The target was the periplasmic divalent cation tolerance protein of Rickettsia.

Target sequence: MKHSDTKNNLQEINESVSRSAVHTKIHEHPKIYKDNIENFLSSSSIKDYCLILTTTNDLQIAEKIASILLELNFAACIQMDNIKSYYRWNNKIIEDNEYRLIIKTKSYNYNAIEHKILEMHNYALPQIIKINIDYGYQQYLKWIDQNSK

Starting antibody Fv, numbered sequentially along each chain: VH: DVQLQESGPSLVKPSQTLSLTCSVTGDSFTSHEWSWIRKFPGNRLEYMGYVDHKGDTSYNPSLKSRISITRDTSKNQYYLDLNSVTTEDTATYYCANLGLGYWGQGTLVTVSA VL: DIVLTQSPATLSVTPGNSVSLSCRASQSVNVLLHWYQQKSHESPRLLIKAAKVRMSGIPSRFSGSGSGTDFTLSINSVETEDFGMYFCQQLFQEPSTFGGGTKLEIK

This is the structural model for those sequences.
């Protein structure tokens, strides 16, 4: 037996706002059509998810960042690994062992997480980058939504 | 909690070497950059340099070859040596971890005949 | 060396009023600028790092803003424990340098 109930509901919604009906409304009432499209997109596509990456050479700082972000519910899950880093700093090539945090969260938490990482980090210019999750196992993404702010 | 404490002489004669010790207690001595900063009479702060977790150093060019910063990880200490001092080296000397915002209490060193 | 110019040199303020302290760099330091407070006979205390990141334990009446060459420390509703010296420091280019300081005193 298929997942026909969910599929049929989506198809019924799609048919009520079919391309033909949407083009007709835009042509006759462009503001009304535009408002409806923006409301639909707002209600169905806002939940962006991301990975936030940061690194430090200090295990205790990495653990503190992970603990605080989880305590504040800014992240659903944080993974840590050991990496070897090569980079240029002060006109030298640096080779160093670091700990990398992979922070799984909702995209709108980025600024709060960045602020907390900067507060706790031991580097003057730490790496803090966001990688959007374009697609994933939907039940896992829903779990991120339920376990983060 | 990380604590830093400077120790050493409070009076040094001109042309001698000023030698200070910073003792670090608490945690994480091996992971950070450990700095020396001094504050002259009149509230002017000068960054002197650091030693990092690999033992590498970086010094303010204004101090040229007069400065040496070393460490002893087994004692959780790092050191400042400033050679050939003059009365213009009279200042309060601080050890610090600038990234985390930890500073020692400071020690006044007077250079006087 | 990057010169940091702090103004005014002295600020007299009645507690409860708000103030802004200026730090200007001789060339861009991006956002790599720290703000310190130093009270008499105490060590410097890091208030704000990276131009606007308030450190844990620092009251919310302190805030930082700016980037490039023009930076501001704001104290909203000054309290009597806030008077003392305030310094900025750039960490963008070696050697790191400090501003000359602003003395905040009770009016």
């Amino acid at each position: 037996m298929k997942h026909s109930d969910t599929k049929n509901n989506l198809q019924e919604i799609n048919e009520s706002v079919s391309r033909s009906a949407v083009h007709t409304k835009i042509h006759e009432h462009p503001k009304i059509y535009k408002d409806n499209i923006e409301n639909f997109l707002s209600s169905s596509s806002i939940k962006d998810y991301c990975l936030i990456l940061t690194t430090t050479n200090d295990l205790q700082i990495a653990e503190k960042i992970a603990s605080i972000l989880l305590e504040l519910n800014f992240a659903a899950c944080i993974q840590m690994d050991n990496i070897k880093s090569y980079y240029r700093w002060n006109n030298k090539i640096i080779e160093d062992n670091e700990y990398r945090l992979i922070i799984k969260t909702k995209s709108y938490n980025y600024n709060a997480i960045e602020h907390k990482i900067l507060e706790m980090h031991n580097y003057a210019l730490p790496q803090i980058i966001k990688i959007n999750i374009d697609y994933g196992y939907q039940q896992y993404l829903k779990w991120i939504d339920q376990n983060s702010k | 909690d990380v604590q830093l404490q400077e120790s050493g002489p409070s009076l040094v004669k001109p042309s001698q070497t000023l030698s200070l010790t910073c003792s670090v207690t608490g945690d994480s001595f091996t992971s950070h950059e450990w700095s020396w900063i001094r504050k002259f009479p009149g509230n002017r702060l000068e960054y002197m340099g650091y030693v990092d977790h690999k033992g590498d150093t970086s010094y303010n060019p204004s101090l040229k070859s007069r400065i040496s910063i070393t460490r002893d990880t087994s004692k959780n200490q790092y050191y400042l040596d400033l050679n050939s001092v003059t009365t213009e080296d009279t200042a309060t000397y601080y050890c610090a971890n600038l990234g985390l915002g930890y500073w020692g209490q400071g020690t006044l060193v007077t250079v006087s005949a | 060396d990057i010169v940091l110019t702090q103004s005014p040199a002295t600020l007299s303020v009645t507690p409860g009023n708000s103030v802004s302290l200026s730090c200007r760099a001789s060339q861009s330091v991006n956002v790599l600028l720290h703000w310190y407070q130093q009270k008499s006979h105490e060590s410097p205390r890091l208030l704000i790092k990276a131009a606007k990141v308030r450190m844990s334990g620092i009251p919310s009446r302190f805030s930082g803003s700016g980037s490039g060459t023009d930076f501001t420390l704001s104290i909203n509703s000054v309290e009597t424990e806030d008077f003392g010296m305030y310094f900025c420091q750039q960490l963008f280019q070696e050697p790191s340098t400090f501003g000359g300081g602003t003395k905040l005193e009770i009016k």

Every structure and binding outcome described here was predicted, and none was measured.

## Trial 1

The heavy-chain mutations Lys54Arg and Gly99Asp replaced a CDR-H2 lysine hydrogen-bonded to the backbone of target Glu95 and a CDR-H3 glycine that grazed target His121 and Asn122. The variant ranked higher than the starting design, and both mutations were kept. Arg54 lay against target Ile94, and Asp99 against the target's Asn122–Ala124 loop. Either added packing surface may have helped.

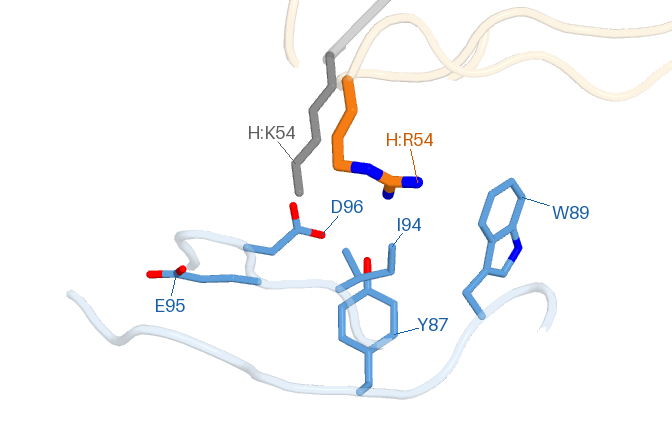
Heavy-chain Lys54Arg near target Ile94, Glu95 and Asp96, with the old side chain gray, the new one orange and target residues blue. The close-ups each come from a single predicted structure, whose polar contacts are dashed; a bond that most other predictions lack is treated as absent in the text.

## Trial 2

Heavy-chain Asp27His and Thr57Met were combined with light-chain Val53His. Asp27 had hydrogen-bonded to target Gln60, Thr57 had no stable contact, and Val53, in CDR-L2, had rested on the target helix at His115, Leu118 and Glu119. Predicted affinity was far lower, and the mutations were dropped. No reliable complex emerged, although histidine may have fitted the valine's site poorly.

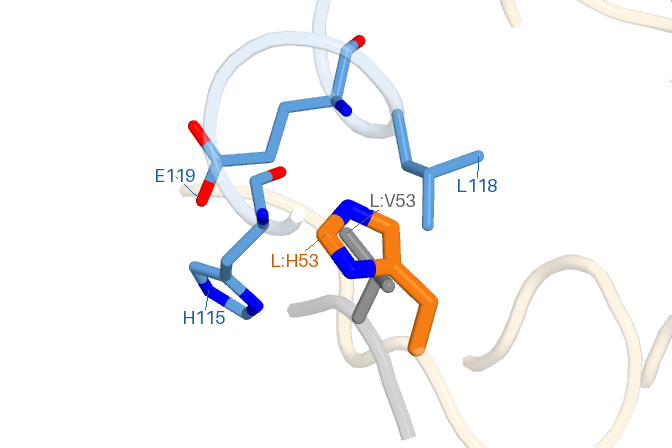
Light-chain Val53His with target His115, Leu118 and Glu119.

## Trial 3

Heavy-chain His32Gln, in CDR-H1, accompanied light-chain Leu91Val and Phe92Gly, in CDR-L3. Only the histidine had steadily engaged the target, touching Asp58 and hydrogen-bonding to Asn122. This combination scored above the best design so far and replaced it. Gln32 hydrogen-bonded to both target residues, a plausible benefit, though not one tested alone. Val91 grazed target Ala124, Gly92 made no lasting contact, and heavy-chain Asp27 lost its bond to target Gln60.

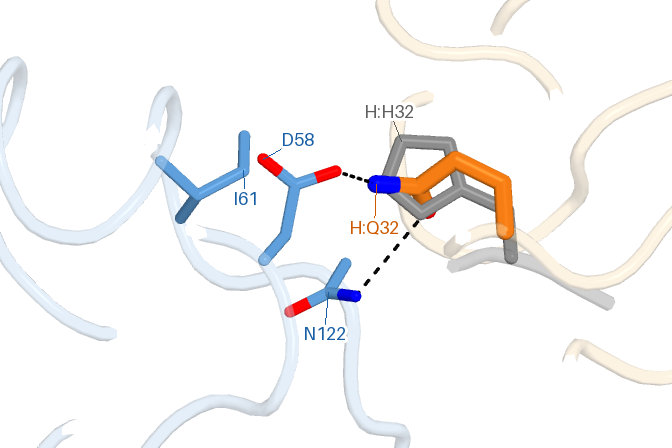
Heavy-chain His32Gln with target Asp58, Ile61 and Asn122.

## Trial 4

Heavy-chain Ser31Val was paired with light-chain Glu94Tyr. The CDR-H1 serine had hydrogen-bonded to target Asp58 and, through its backbone, to target Asn57; Glu94 had brushed target Trp89 and Asn90. The pair ranked lower and was discarded. Valine kept the backbone bond but had no hydroxyl for Asp58, Tyr94 made no steady contact, and heavy-chain Ser28 lost its bond to target Gln60. These losses apparently outweighed a new salt bridge between heavy-chain Arg54 and target Asp96.

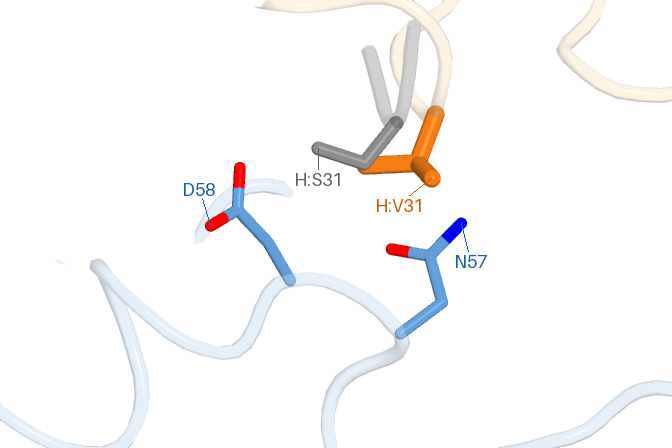
Heavy-chain Ser31Val with target Asn57 and Asp58.

## Trial 5

The light chain received Lys52Leu, Ser56Asn and Val91Thr. Lys52 and Val91 had lightly touched target His115 and Ala124, respectively, while the Ser56 backbone had hydrogen-bonded to target Glu119. The variant scored far below the best design so far and was set aside. It could not be placed confidently on the target, leaving the cause unresolved.

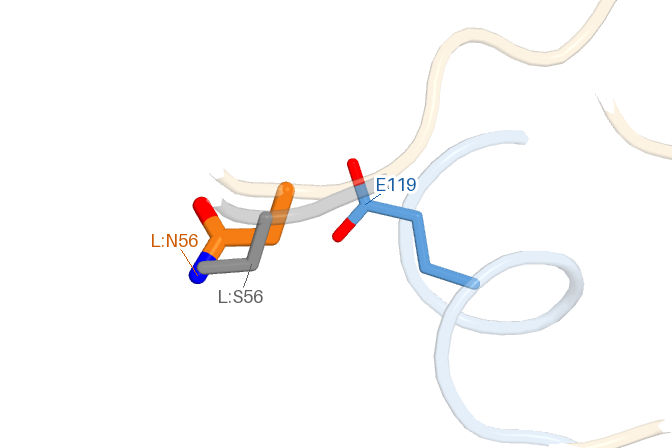
Light-chain Ser56Asn with target Glu119.

## Trial 6

Heavy-chain Ser31Gly joined two reversions, heavy-chain Asp99Gly and light-chain Val91Leu. Ser31 had bonded to target Asp58, and Asp99 to the backbone of target Ala124, a residue Val91 grazed. The result was inferior by the score and was not kept. Gly31 made only backbone hydrogen bonds, while Gly99 and Leu91 scarcely reached the target. Removing two polar side chains probably cost more than new contacts from heavy-chain Ser28 and Phe29 returned.

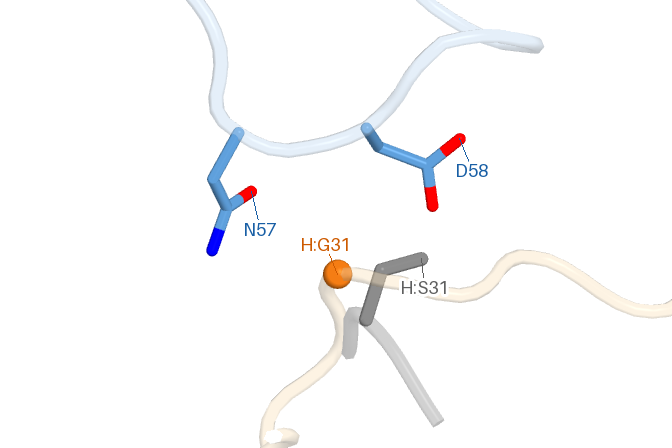
Heavy-chain Ser31Gly with target Asn57 and Asp58.

## Trial 7

Heavy-chain Ser28Asp and Ser31Thr altered serines that had hydrogen-bonded to target Gln60 and Asp58, respectively. Predicted affinity was about unchanged, and the serines stayed. Threonine, which also carries a hydroxyl, preserved the Asp58 bond, perhaps explaining the tolerance. Asp28 brought a like charge near Asp58, and heavy-chain Asp99 lost its bond to target Ala124, without an evident net penalty.

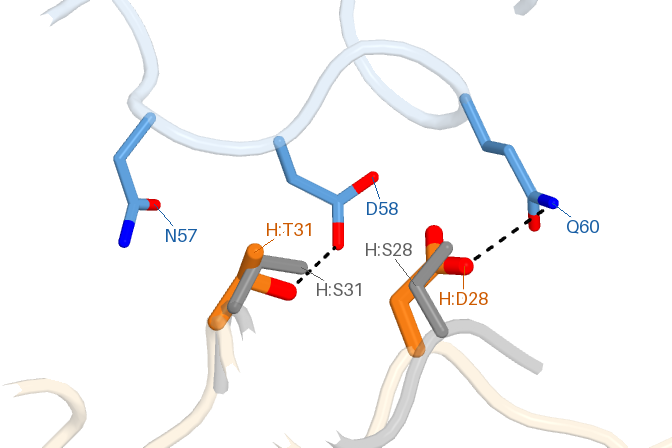
Heavy-chain Ser31Thr and Ser28Asp with target Asn57, Asp58 and Gln60.

## Trial 8

Heavy-chain Asp99Asn came with light-chain Ser96Thr. Asp99 had lain against target Tyr123 and Ala124, bonding to the latter's backbone, whereas Ser96 had no regular partner. The variant was superior by the score and was carried forward. Asn99 packed along target Asn122, Tyr123 and Ala124 and bonded to the Asn122 backbone, while Thr96 remained unengaged. Unlike aspartate, asparagine can donate a hydrogen bond to a backbone carbonyl, which may explain the pair's gain.

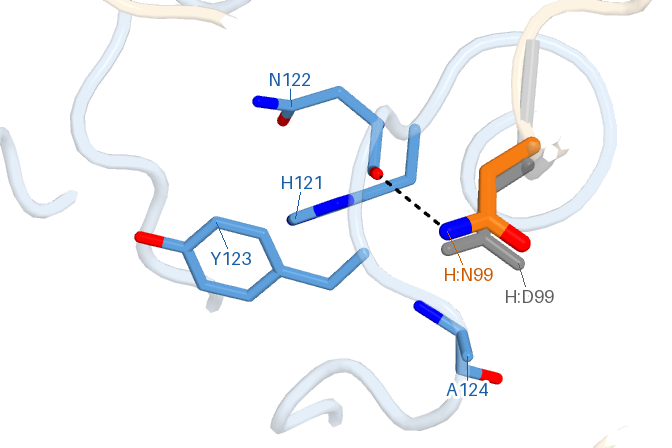
Heavy-chain Asp99Asn beside target His121 through Ala124.

## Trial 9

Heavy-chain Tyr50Phe and light-chain Val53Lys replaced a tyrosine skimming target Trp89 and the valine seated on target His115, Leu118 and Glu119. The design ranked far lower and was dropped. Lys53 formed a salt bridge with target Glu114 but no longer packed against Glu119, Phe50 lacked steady contact, and heavy-chain Ser31 lost its bond to target Asp58. A long, charged side chain may have unsettled the fit despite finding a partner.

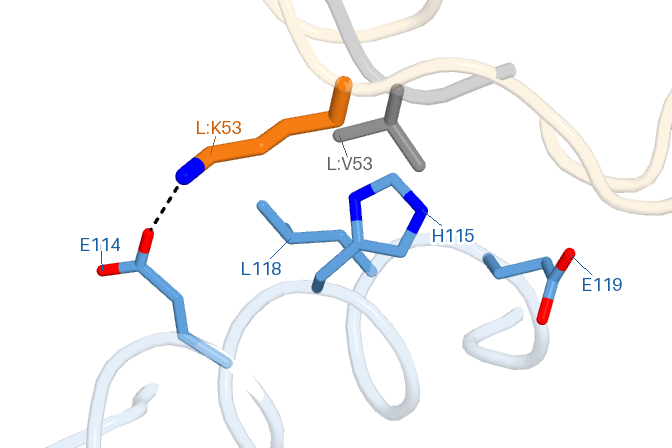
Light-chain Val53Lys with target Glu114, His115, Leu118 and Glu119.

## Trial 10

The light-chain mutations were Leu32Trp, Lys52Asn and Arg54Tyr. Leu32, in CDR-L1, had packed against target Leu125; Lys52 and Arg54 had grazed the target helix. Predicted affinity was lower, so none was retained. Trp32 still met Leu125 and the other two remained marginal, but packing was lost between light-chain Val91 and target Ala124, and between heavy-chain His53 and target Asn57. The bulky indole may have displaced these contacts.

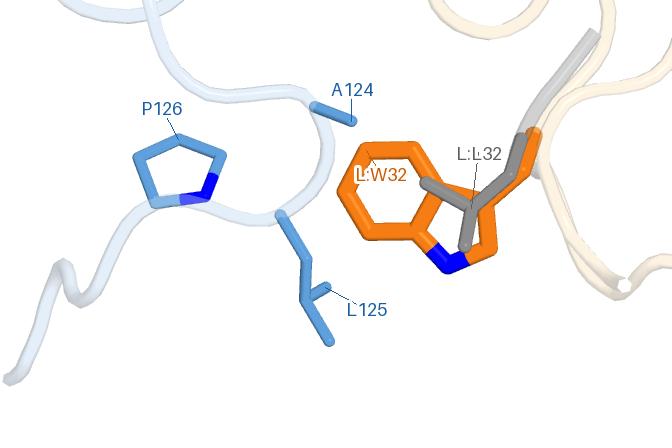
Light-chain Leu32Trp with target Ala124, Leu125 and Pro126.

## Trial 11

Heavy-chain Asn99Glu and light-chain Lys52Val changed the asparagine lining target Asn122 through Ala124 and the lysine brushing target His115. The pair scored far below the best design so far and was rejected. Glu99 touched only Asn122, without the backbone bond, Val52 disengaged, and heavy-chain Ser31 lost its bond to target Asp58. A longer, charged side chain lacking a hydrogen-bond donor probably suited this loop poorly.

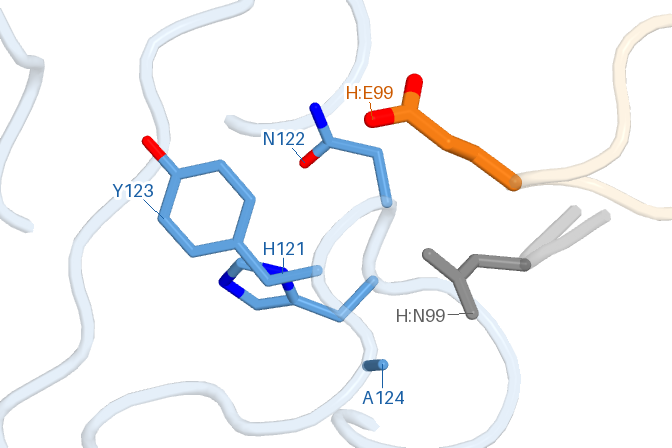
Heavy-chain Asn99Glu beside target His121 through Ala124.

## Trial 12

Heavy-chain Ser31Asn and Arg54Met were tried with light-chain Arg54His. Ser31 had bonded to target Asp58; the heavy-chain arginine had packed against target Ile94 and formed a salt bridge with target Asp96; the light-chain arginine had grazed the helix. The variant ranked lower and was discarded. Asn31 bonded to the target Asn57 backbone but not to Asp58, Met54 disengaged, and His54 remained peripheral. Heavy-chain His53 also lost its bond to Asp96, suggesting that both target aspartates were left short of partners.

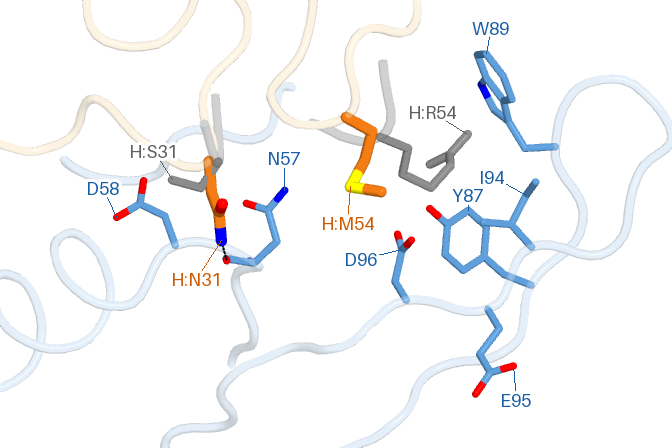
Heavy-chain Ser31Asn and Arg54Met with target Asn57, Asp58, Ile94 and Asp96.

## Trial 13

Light-chain Lys49Arg, Lys52Val and Ser56Gly came next. The framework residue Lys49 had hydrogen-bonded to the target backbone at Leu118, Glu119 and His121; Lys52 had grazed target His115, and the Ser56 backbone had bonded to Glu119. The design was inferior by the score and was not adopted. Val52 and Gly56 preserved their contacts, but Arg49 exchanged Glu119 for target Tyr123 and stopped packing against Leu118. Its larger head may have disturbed the loop, where heavy-chain Asn99 lost contact with Tyr123.

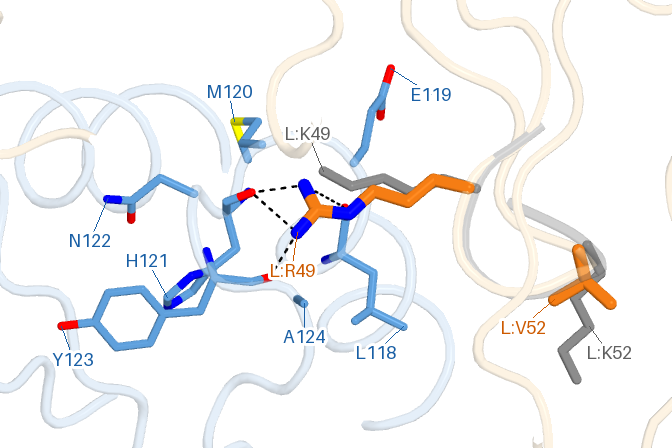
Light-chain Lys49Arg and Lys52Val with target Leu118 through Ala124.

## Trial 14

Light-chain Val53Glu and Met55Arg replaced the valine packed against the target helix and a methionine just reaching target Glu119. Predicted affinity was far lower, and neither was kept. Repulsion from target Glu114 and Glu119 was a possible cause, but no dependable complex was available to support it.

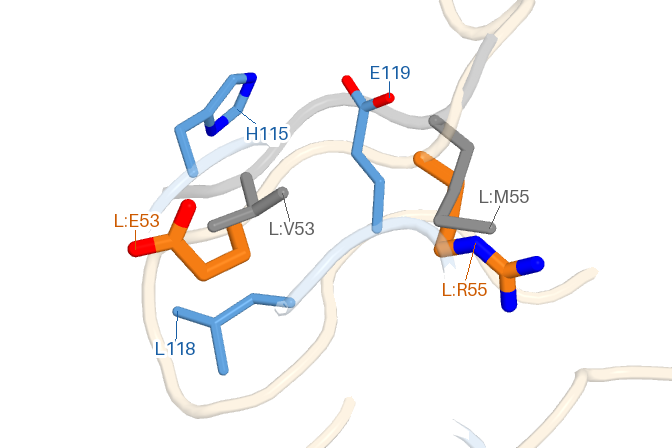
Light-chain Val53Glu and Met55Arg with target His115, Leu118 and Glu119.

## Trial 15

Heavy-chain Ser31Tyr and Arg54Thr changed the serine bonded to target Asp58 and the arginine engaging target Ile94 and Asp96. Ranking lower, the variant was set aside. The antibody shifted on the target, Tyr31 touched Asp58 without bonding to it, and Thr54 found no stable partner. Tyrosine was probably too long to place its hydroxyl as serine had, and threonine too short to substitute for arginine.

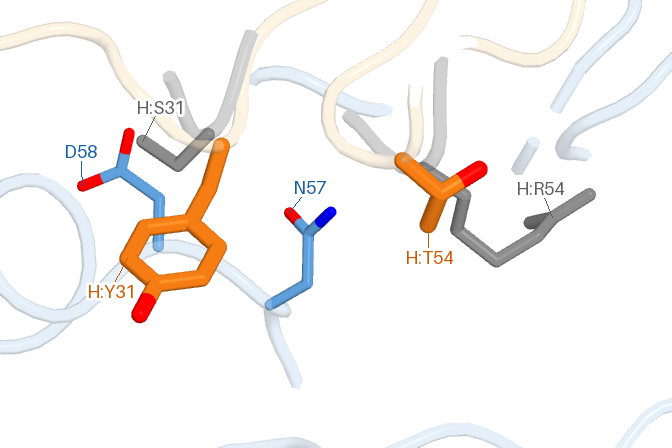
Heavy-chain Ser31Tyr and Arg54Thr with target Asn57 and Asp58, the old binder overlaid on the new pose.

## Trial 16

Heavy-chain Asn99Phe and light-chain Glu94Asp replaced the amide bonded to the target Asn122 backbone and a glutamate grazing target Trp89. The pair scored below the best design so far and was dropped. Phe99 still covered target Asn122 through Ala124 but lacked the hydrogen bond, and Asp94 made no steady contact. Packing alone seemed insufficient at this loop.

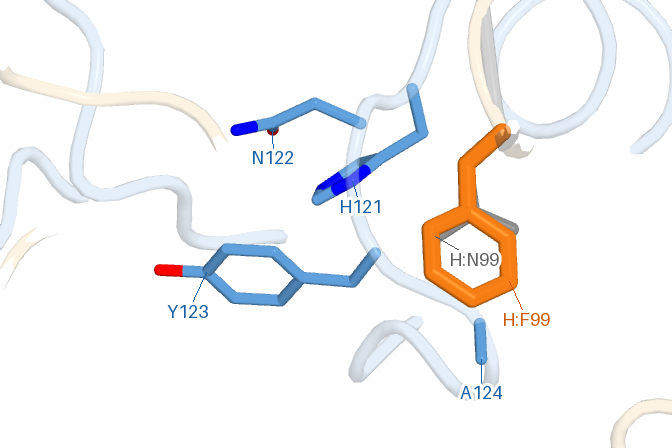
Heavy-chain Asn99Phe beside target His121 through Ala124.

## Trial 17

Heavy-chain Leu98Ile was combined with light-chain Val31Thr and Lys52Tyr. Leu98 and Val31 had no persistent target contact, and Lys52 had only brushed target His115. Predicted affinity was higher, and all three were kept. Tyr52 packed against His115 and hydrogen-bonded to target Glu114, while Ile98 and Thr31 remained unengaged. A ring bearing a hydroxyl plausibly suited this helix, although indirect effects of the other mutations could not be excluded.

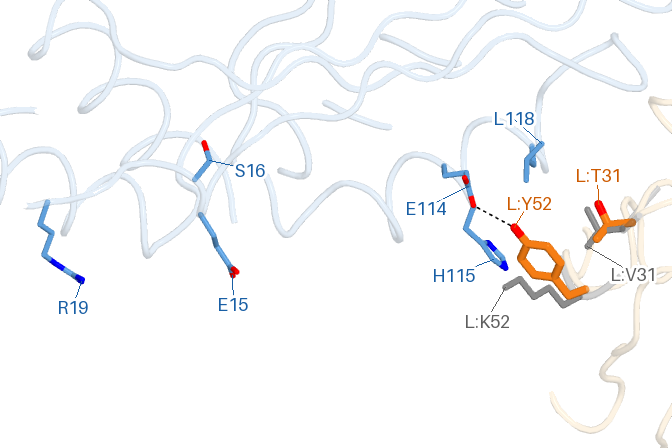
Light-chain Lys52Tyr and Val31Thr with target residues including Glu114, His115 and Leu118.

## The final design and the target's preferences

The design from trial 17 was the best overall, ranking far higher than the start, with a confidently predicted interface.

Final sequence: VH: DVQLQESGPSLVKPSQTLSLTCSVTGDSFTSQEWSWIRKFPGNRLEYMGYVDHRGDTSYNPSLKSRISITRDTSKNQYYLDLNSVTTEDTATYYCANINLGYWGQGTLVTVSA VL: DIVLTQSPATLSVTPGNSVSLSCRASQSVNTLLHWYQQKSHESPRLLIKAAYVRMSGIPSRFSGSGSGTDFTLSINSVETEDFGMYFCQQVGQEPTTFGGGTKLEIK

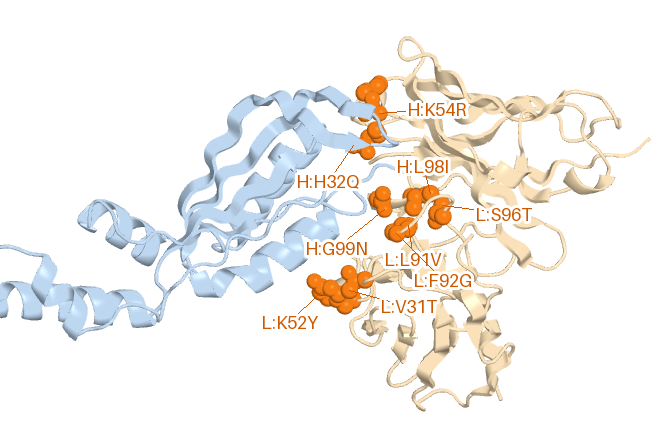
The final complex, with the target pale blue, the binder pale orange and side chains differing from the start as orange spheres.

Because mutations always came in groups, preferences at single positions remained inferences. In the heavy chain, the predictions favored a small hydroxyl side chain at 31 for target Asp58, glutamine at 32 bridging target Asp58 and Asn122, and histidine at 53 with arginine at 54 for target Asp96. They also favored asparagine at 99 along the target's Asn122–Ala124 loop, although its backbone hydrogen bond was absent from the final model. Heavy-chain Leu100, never varied, packed against target Ile61 and Asn122.

In the light chain, they favored lysine at 49 for the target backbone at the helix end, tyrosine at 52 and a compact, nonpolar valine at 53 against the helix, and leucine at 32 against target Leu125. They disfavored designs that put histidine or a charged residue at light-chain 53, enlarged light-chain 32 or 49, removed the charge at heavy-chain 54, gave up the small hydroxyl side chain at heavy-chain 31, or placed glycine, glutamate or phenylalanine at heavy-chain 99.